Minibinder variants against an HTH crp-type domain

The target was an HTH crp-type domain-containing protein from Candidatus Levybacteria.

Target sequence: MERINRGLCRVTYPYREHLVFSDAYRRVISVLLYIAKHFGKKNSKGIFIQHRFTQQDIATLVGVARETASNEMVKLEKKGLVKYVDHLMLFESIKKLNSELSSNHAKL

Starting binder sequence: SPPEFIVDNGKYYLRIDGKLKPVEGNVNLKPGSSSRFRMFDGKRWIRAGSVVLSKKTLLFSYLDDKGNLVFYQAKIVKKINQ

Predicted structure:
Amino acid sequence: MERINRGLCRVTYPYREHLVFSDAYRRVISVLLYIAKHFGKKNSKGIFIQHRFTQQDIATLVGVARETASNEMVKLEKKGLVKYVDHLMLFESIKKLNSELSSNHAKL
Amino acid sequence: SPPEFIVDNGKYYLRIDGKLKPVEGNVNLKPGSSSRFRMFDGKRWIRAGSVVLSKKTLLFSYLDDKGNLVFYQAKIVKKINQ
Repeated sequence: MERINRGLCRVTYPYREHLVFSDAYRRVISVLLYIAKHFGKKNSKGIFIQHRFTQQDIATLVGVARETASNEMVKLEKKGLVKYVDHLMLFESIKKLNSELSSNHAKL
Repeated sequence: SPPEFIVDNGKYYLRIDGKLKPVEGNVNLKPGSSSRFRMFDGKRWIRAGSVVLSKKTLLFSYLDDKGNLVFYQAKIVKKINQ
């Protein structure tokens, strides 16, 4: 078994995605990438999410405590990987967000 | 066929690939609500969660037996109440 057998094994079916990560940080990023893909709209600043997803919603989808999801979201905000505009999420660079997913624990 | 979240006389199910999976827990179907529940995957009860997107649609997720985080967008289907 490889050092991180939890690597990126992404299988997309109609209405379905599989994201293989054990840590909360990368699971939160995975949920955000899913949200951006299905609810995102491109504007001059990046990908804007027209549906309000709260930190509780993210926690529920990831399967962690609200405070855990909140802490990971704060890390992402501090890195500029997600911003909030009027309670809606903005991703200025989906490429950078995706790179964050693969840089620490993903198999390259 | 698209996944369905089924409400039948106070009972909840997820239909995935034609297979009906029982759901247990307090599920709030008000748009904007999130809920945690358990789903029977055929072998054991696993933790799952939902975010209700509209009156007709929810997003749900769970960790499968390999540790994969699985997402579905499902149609909310309400059966006849008796």

All structures and binding changes here came from computed predictions, and none was measured.

Variant 1. Binder serine 61 was mutated to isoleucine and glutamine 73 to valine. Ser61 had rested against the target's helical Leu61 and hydrogen-bonded to its backbone, while Gln73 had paired backbones with target Tyr15. This variant was predicted to lose much of its affinity. It had no reliable binding orientation. Isoleucine lacks serine's hydroxyl, a possible cause, but the pair did not separate the two mutations.

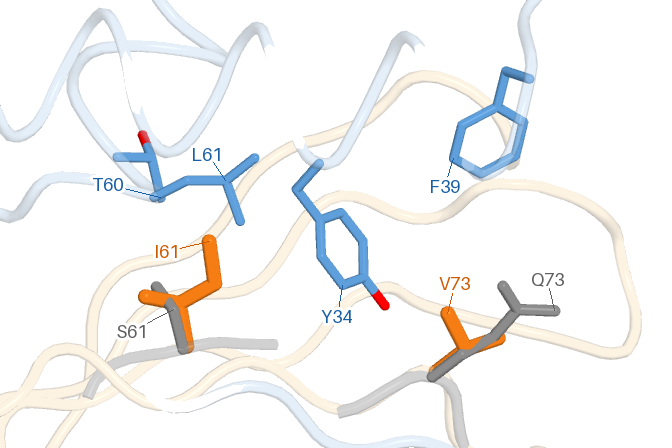
Serine 61 to isoleucine and glutamine 73 to valine, overlaid on the earlier pose near target Tyr34, Phe39, Thr60 and Leu61, with old side chains gray, new ones orange and target residues blue. Throughout, dashed lines are the polar contacts of just the one model drawn; the text goes by what most predictions agree on, which may be fewer bonds.

Variant 2. Binder phenylalanine 71, on strand 7, became arginine. Its ring had lain against target Leu19, Val31 and Tyr34, and its backbone had bonded to Glu17. Upon mutation, the modelled complex formed less readily. Arg71 kept the backbone bond, added a salt bridge to Glu17 and bonded to the target's Ser30 backbone. However, it left the hydrophobic patch and approached target Arg10, where repulsion probably offset the gains.

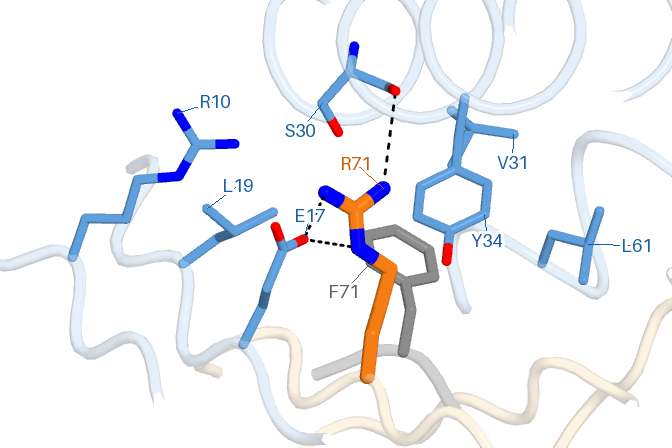
Phenylalanine 71 to arginine, with target Arg10, Glu17, Leu19, Ser30, Val31 and Tyr34.

Variant 3. On the same strand, asparagine 68 became glutamate and valine 70 isoleucine. They had touched target Val20 and His18, respectively. Modelled with the target, the variant seemed no different as a binder. Glu68 lay against target Tyr15, Ile70 found no lasting partner, and binder Asp17 lost its salt bridge to target Arg16. These contacts appeared dispensable, and the starting design remained the template.

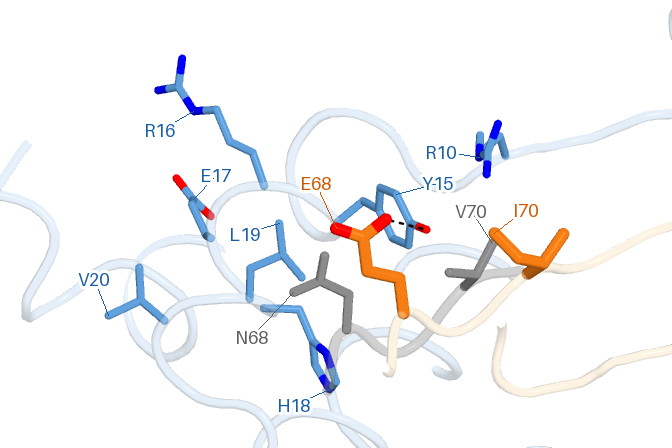
Asparagine 68 to glutamate and valine 70 to isoleucine, beside target Tyr15, Arg16, His18 and Val20.

Variant 4. Binder arginine 36 went to histidine and leucine 59 to glutamine. Arg36, on strand 4, had touched target Thr60 and bonded to the backbone of loop residue Val64. Leu59, on strand 6, had sat against target Tyr34 and Leu61. Predicted affinity worsened sharply, and no dependable pose emerged. A polar amide between hydrophobic side chains was a plausible cause, though neither mutation was tested alone.

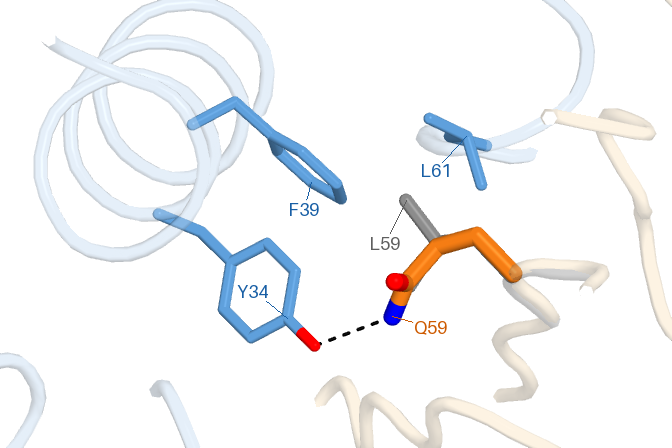
Leucine 59 to glutamine, among target Tyr34, Phe39 and Leu61.

Variant 5. Binder arginine 36, next to target Thr60 and Val64, became phenylalanine, and phenylalanine 71, against target Leu19, Val31 and Tyr34, became asparagine. The variant was predicted to keep its affinity. Phe36 still touched Thr60, while Asn71 touched Tyr34 and hydrogen-bonded to target Ser30. Binder Leu59 gained target Phe39 and Phe53, perhaps compensating for lost hydrogen bonds. The template was unchanged.

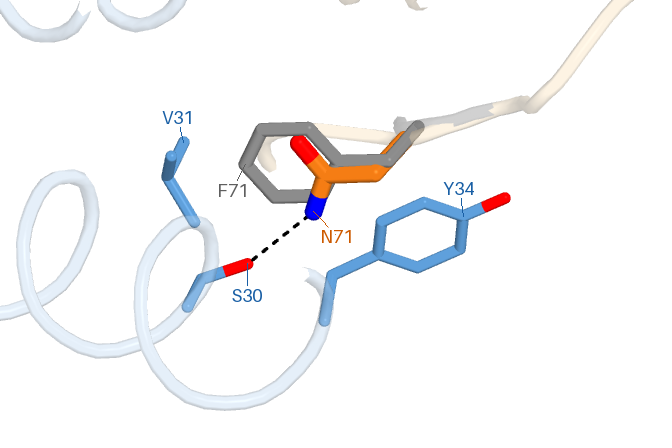
Phenylalanine 71 to asparagine near target Ser30, Val31 and Tyr34, with the old binder overlaid on the new pose.

Variant 6. Binder serine 35 was changed to histidine and leucine 69 to tyrosine. Ser35 had only grazed target Thr60, whereas Leu69 had touched Arg27 and paired backbones with Leu19. With these mutations, the complex was predicted to form less readily. His35 remained peripheral, and Tyr69 instead lay on target Val62, bonding to the backbones of Leu61 and Val62. Losing the Leu19 pairing may have contributed, but the contacts gave no clear explanation.

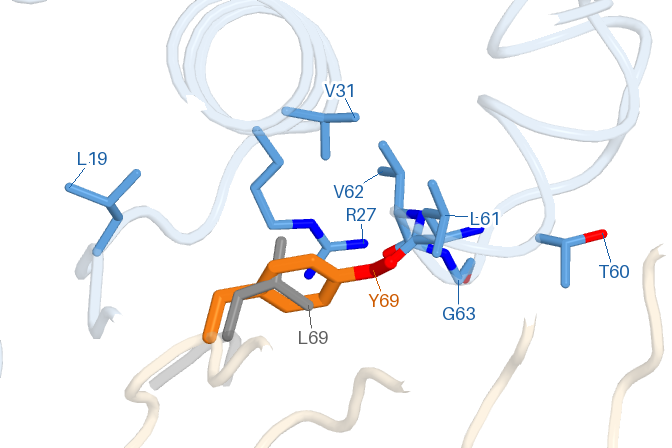
Leucine 69 to tyrosine, with target Leu19, Arg27, Leu61 and Val62.

Variant 7. Binder phenylalanine 71, which spanned target Leu19, Val31 and Tyr34, was mutated to valine. In the model, this variant seemed a stronger binder, and it became the template. Val71 retained only Tyr34, and the binder shifted, giving up contacts with target Tyr15, Arg16, Glu17 and Leu19. The smaller hydrophobic side chain may have let it settle differently against the helices.

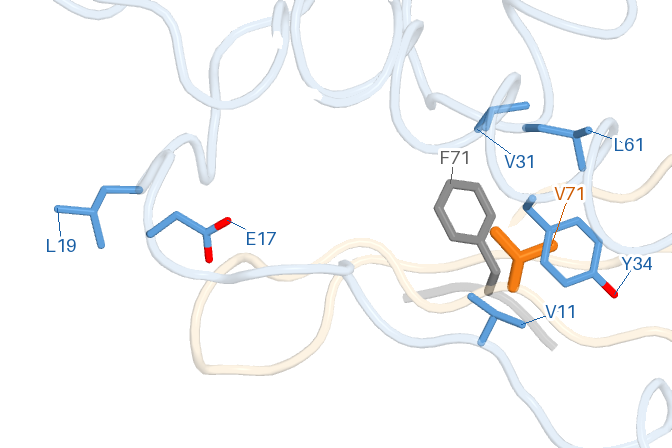
Phenylalanine 71 to valine, with target Glu17, Leu19, Val31 and Tyr34.

Variant 8. Binder leucine 69, now only brushing target Arg27, Val31, Leu61 and Val62, became isoleucine. Computed affinity was maintained. The pose moved, and Ile69 restored the backbone pairing with target Leu19 while touching Leu19, Arg27 and Val62. These added contacts brought no evident benefit, so the template kept leucine.

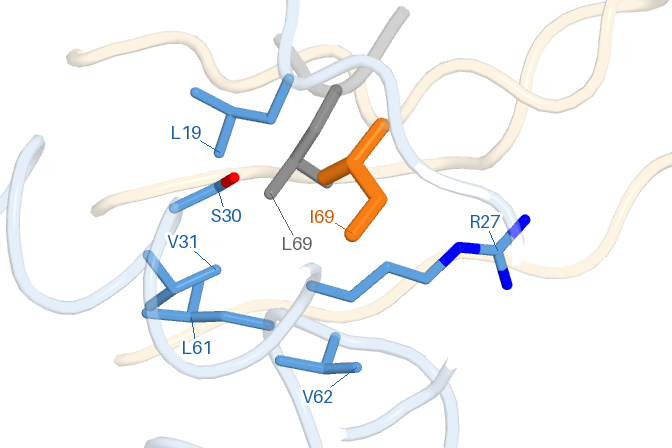
Leucine 69 to isoleucine, with target Leu19, Arg27, Val31 and Val62.

Variant 9. Binder valine 51 went to leucine and leucine 59 to methionine. Val51, on strand 5, had touched target Asp57 and Leu61, and Leu59 had nestled among Tyr34, Phe39, Phe53 and Leu61. The variant was predicted to lose affinity. In a shifted pose, Leu51 traded Asp57 for Phe53, and Met59 lost both phenylalanines. Flexible methionine may have filled this aromatic site less well, although either mutation could have been responsible.

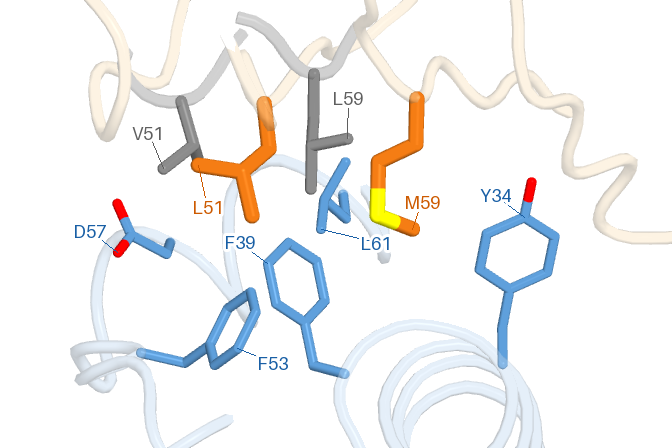
Valine 51 to leucine and leucine 59 to methionine, with target Tyr34, Phe39, Phe53, Asp57 and Leu61.

Variant 10. Binder serine 50 became alanine and asparagine 68 glutamate. They had made only glancing contact with target Thr60 and Arg16, respectively. Upon mutation, the modelled complex formed more readily, and both changes entered the template. Ala50 stayed marginal, while Glu68 hydrogen-bonded to target His18 and touched Val20. The binder also shifted, bringing its Val51 onto Thr60. Neither mutation could be credited alone, particularly as Glu68 had been part of a neutral pair in variant 3.

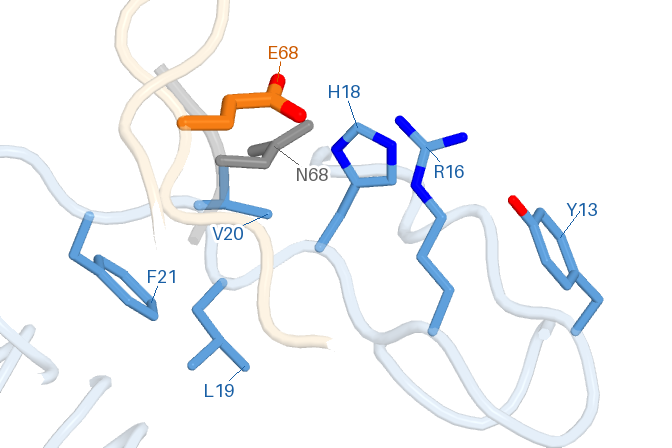
Asparagine 68 to glutamate, with target Arg16, His18 and Val20.

Variant 11. Binder leucine 53, lying on strand 5 against target Phe39 and Phe53, was mutated to lysine. Modelled with the target, the variant seemed a far weaker binder. Lys53 still touched both rings and bonded to the target's Arg52 backbone. That bond probably could not repay the cost of placing a charge in an aromatic patch.

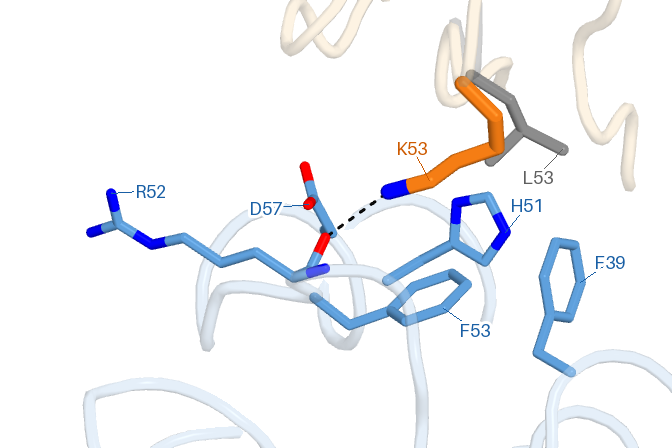
Leucine 53 to lysine, with target Phe39, Arg52 and Phe53.

Variant 12. Binder tyrosine 72, which had leaned on and hydrogen-bonded to target Arg16, became lysine. Predicted affinity improved, and this variant became the template. Lys72 itself only skimmed target Tyr34. The binder moved, its Leu69 meeting target Arg27 and its Gln73 gaining a backbone hydrogen bond to Tyr34, while Glu68 lost target His18. Releasing Arg16 may have allowed a better fit against the helices.

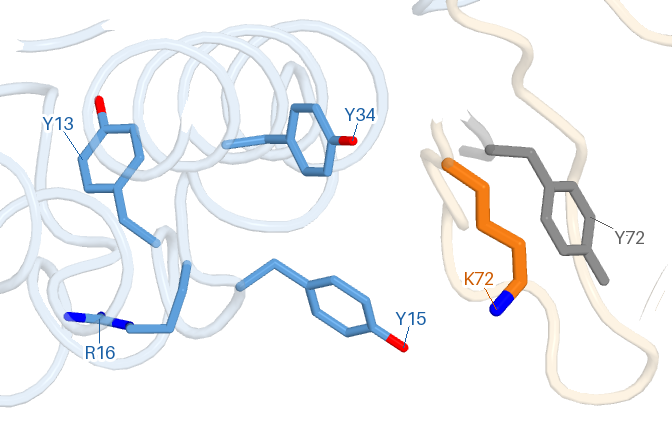
Tyrosine 72 to lysine, with target Tyr15, Arg16 and Tyr34.

Variant 13. Binder valine 51, against target Asp57 and Leu61, was changed to tryptophan. The variant was expected to keep its affinity. Trp51 additionally reached the target's loop residues His51 and Phe53, but binder Leu53 lost Phe53 and binder Leu59 lost Leu61. The large ring apparently gained contacts at its neighbours' expense, and valine was retained.

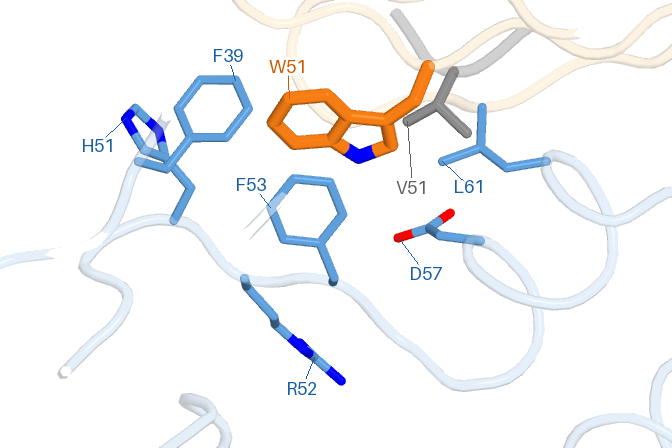
Valine 51 to tryptophan, with target His51, Phe53, Asp57 and Leu61.

Variant 14. Binder arginine 36, which touched target Thr60 and bonded to the Val64 backbone, became asparagine. The complex was predicted to form as readily as before. The shorter Asn36 hardly reached Thr60, suggesting that arginine's contacts contributed little. The template kept Arg36.

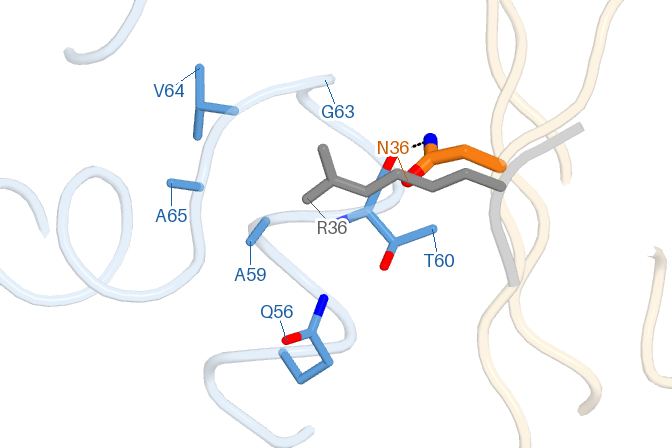
Arginine 36 to asparagine, with target Thr60, Gly63 and Val64.

Variant 15. Binder glycine 49, on strand 5 and in faint contact with target Thr60 and Leu61, was mutated to aspartate. In the model, the variant seemed a much weaker binder. Asp49 pressed on Thr60, the pose shifted, and binder Arg36 lost Thr60 and Val64. Since those contacts had appeared expendable, the likelier cause was forcing a charged side chain into a close approach to the helix.

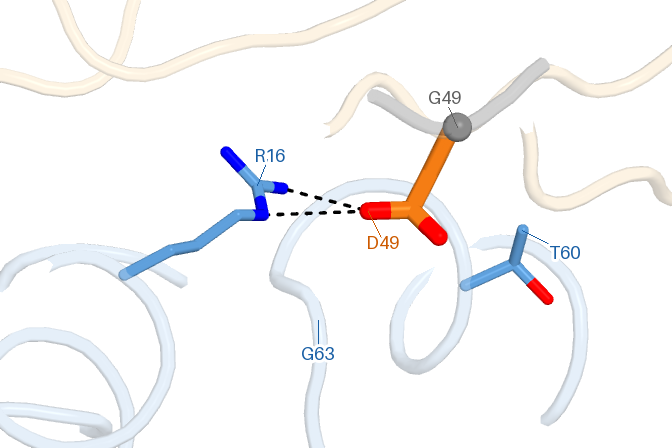
Glycine 49 to aspartate near target Thr60 and Gly63, with the old binder overlaid on the new pose.

Variant 16. Binder valine 71, resting on target Tyr34, was returned to phenylalanine. Computed affinity was maintained. Phe71 touched target Ser30, Val31 and Tyr34, but binder Leu59 lost target Phe39 and Phe53. Valine stayed in the template, although its earlier advantage apparently depended on the surrounding sequence and pose.

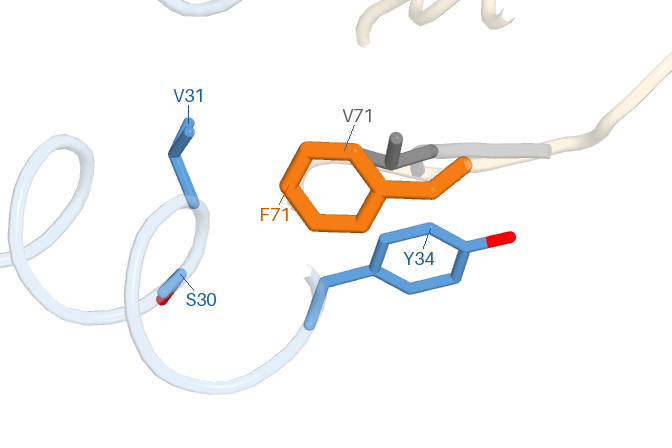
Valine 71 to phenylalanine, with target Ser30, Val31 and Tyr34.

Variant 17. Binder serine 61, on strand 6 and hydrogen-bonded to the backbone of target Leu61, was mutated to isoleucine, this time alone. The variant was predicted to lose affinity heavily. As in variant 1, no credible pose was found. The position probably needed serine's small size, its hydroxyl, or both.

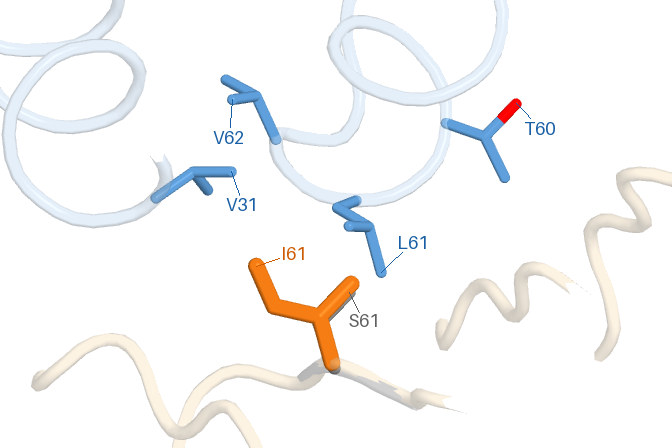
Serine 61 to isoleucine, overlaid on the template's pose near target Val31, Thr60, Leu61 and Val62.

Variant 18. Binder alanine 50, at the fringe of target Thr60, became aspartate. Upon mutation, the modelled complex formed less readily. Asp50 only brushed target Thr60 and Leu61, so contacts did not explain the loss. A charge may have been unwelcome so near this helix, as at position 49.

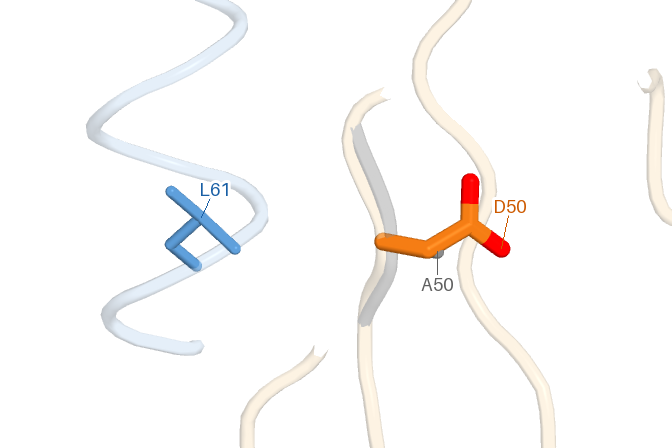
Alanine 50 to aspartate near target Leu61, with the old binder overlaid on the new pose.

Variant 19. Binder glutamine 73, whose backbone hydrogen-bonded to target Tyr34, was changed to tyrosine. Modelled with the target, the variant seemed a weaker binder. Tyr73 kept that bond and added contact with target Phe39, leaving the decline without an obvious structural cause.

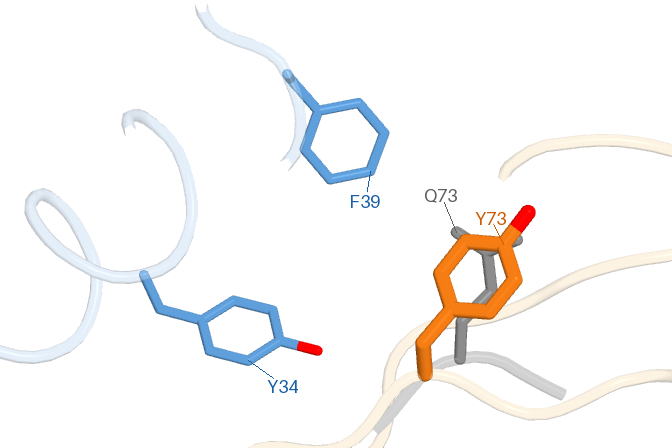
Glutamine 73 to tyrosine, with target Tyr34 and Phe39.

The best design was variant 12, which carried serine 50 to alanine, asparagine 68 to glutamate, phenylalanine 71 to valine and tyrosine 72 to lysine. It was predicted to bind far better than the starting design, with a confidently modelled interface.

Final binder sequence: SPPEFIVDNGKYYLRIDGKLKPVEGNVNLKPGSSSRFRMFDGKRWIRAGAVVLSKKTLLFSYLDDKGELVVKQAKIVKKINQ

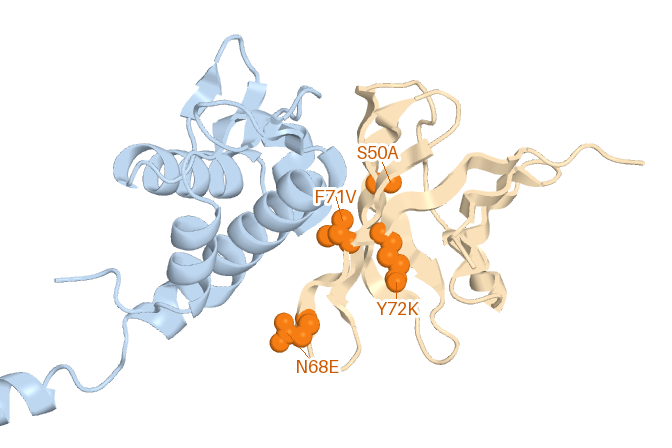
The whole final complex, with the target pale blue, the binder pale orange and side chains that differ from the start as orange spheres.

The predictions favored a binder whose strands covered the target's Tyr34, Phe39, Phe53 and Leu61 with uncharged, hydrophobic side chains. Binder Leu53 and Leu59 served this role, flanked by Val51 and Val71, where larger rings were tolerated without benefit. Binder position 61 favored a small hydrogen-bonding serine facing the target's Leu61 backbone, and positions 49 and 50 favored small, neutral residues beside target Thr60. Around this core, binder Ser34 bonded to target Thr60, Leu63 and Leu69 rested on target Arg27, and the Gln73 backbone bonded to target Tyr34. Position 72 did better with lysine than tyrosine, while Arg36 and the contacts with target residues 15 to 19 appeared dispensable. The predictions argued against lysine at binder position 53, arginine at 71, aspartate at 49 or 50, isoleucine at 61 and tyrosine at 73.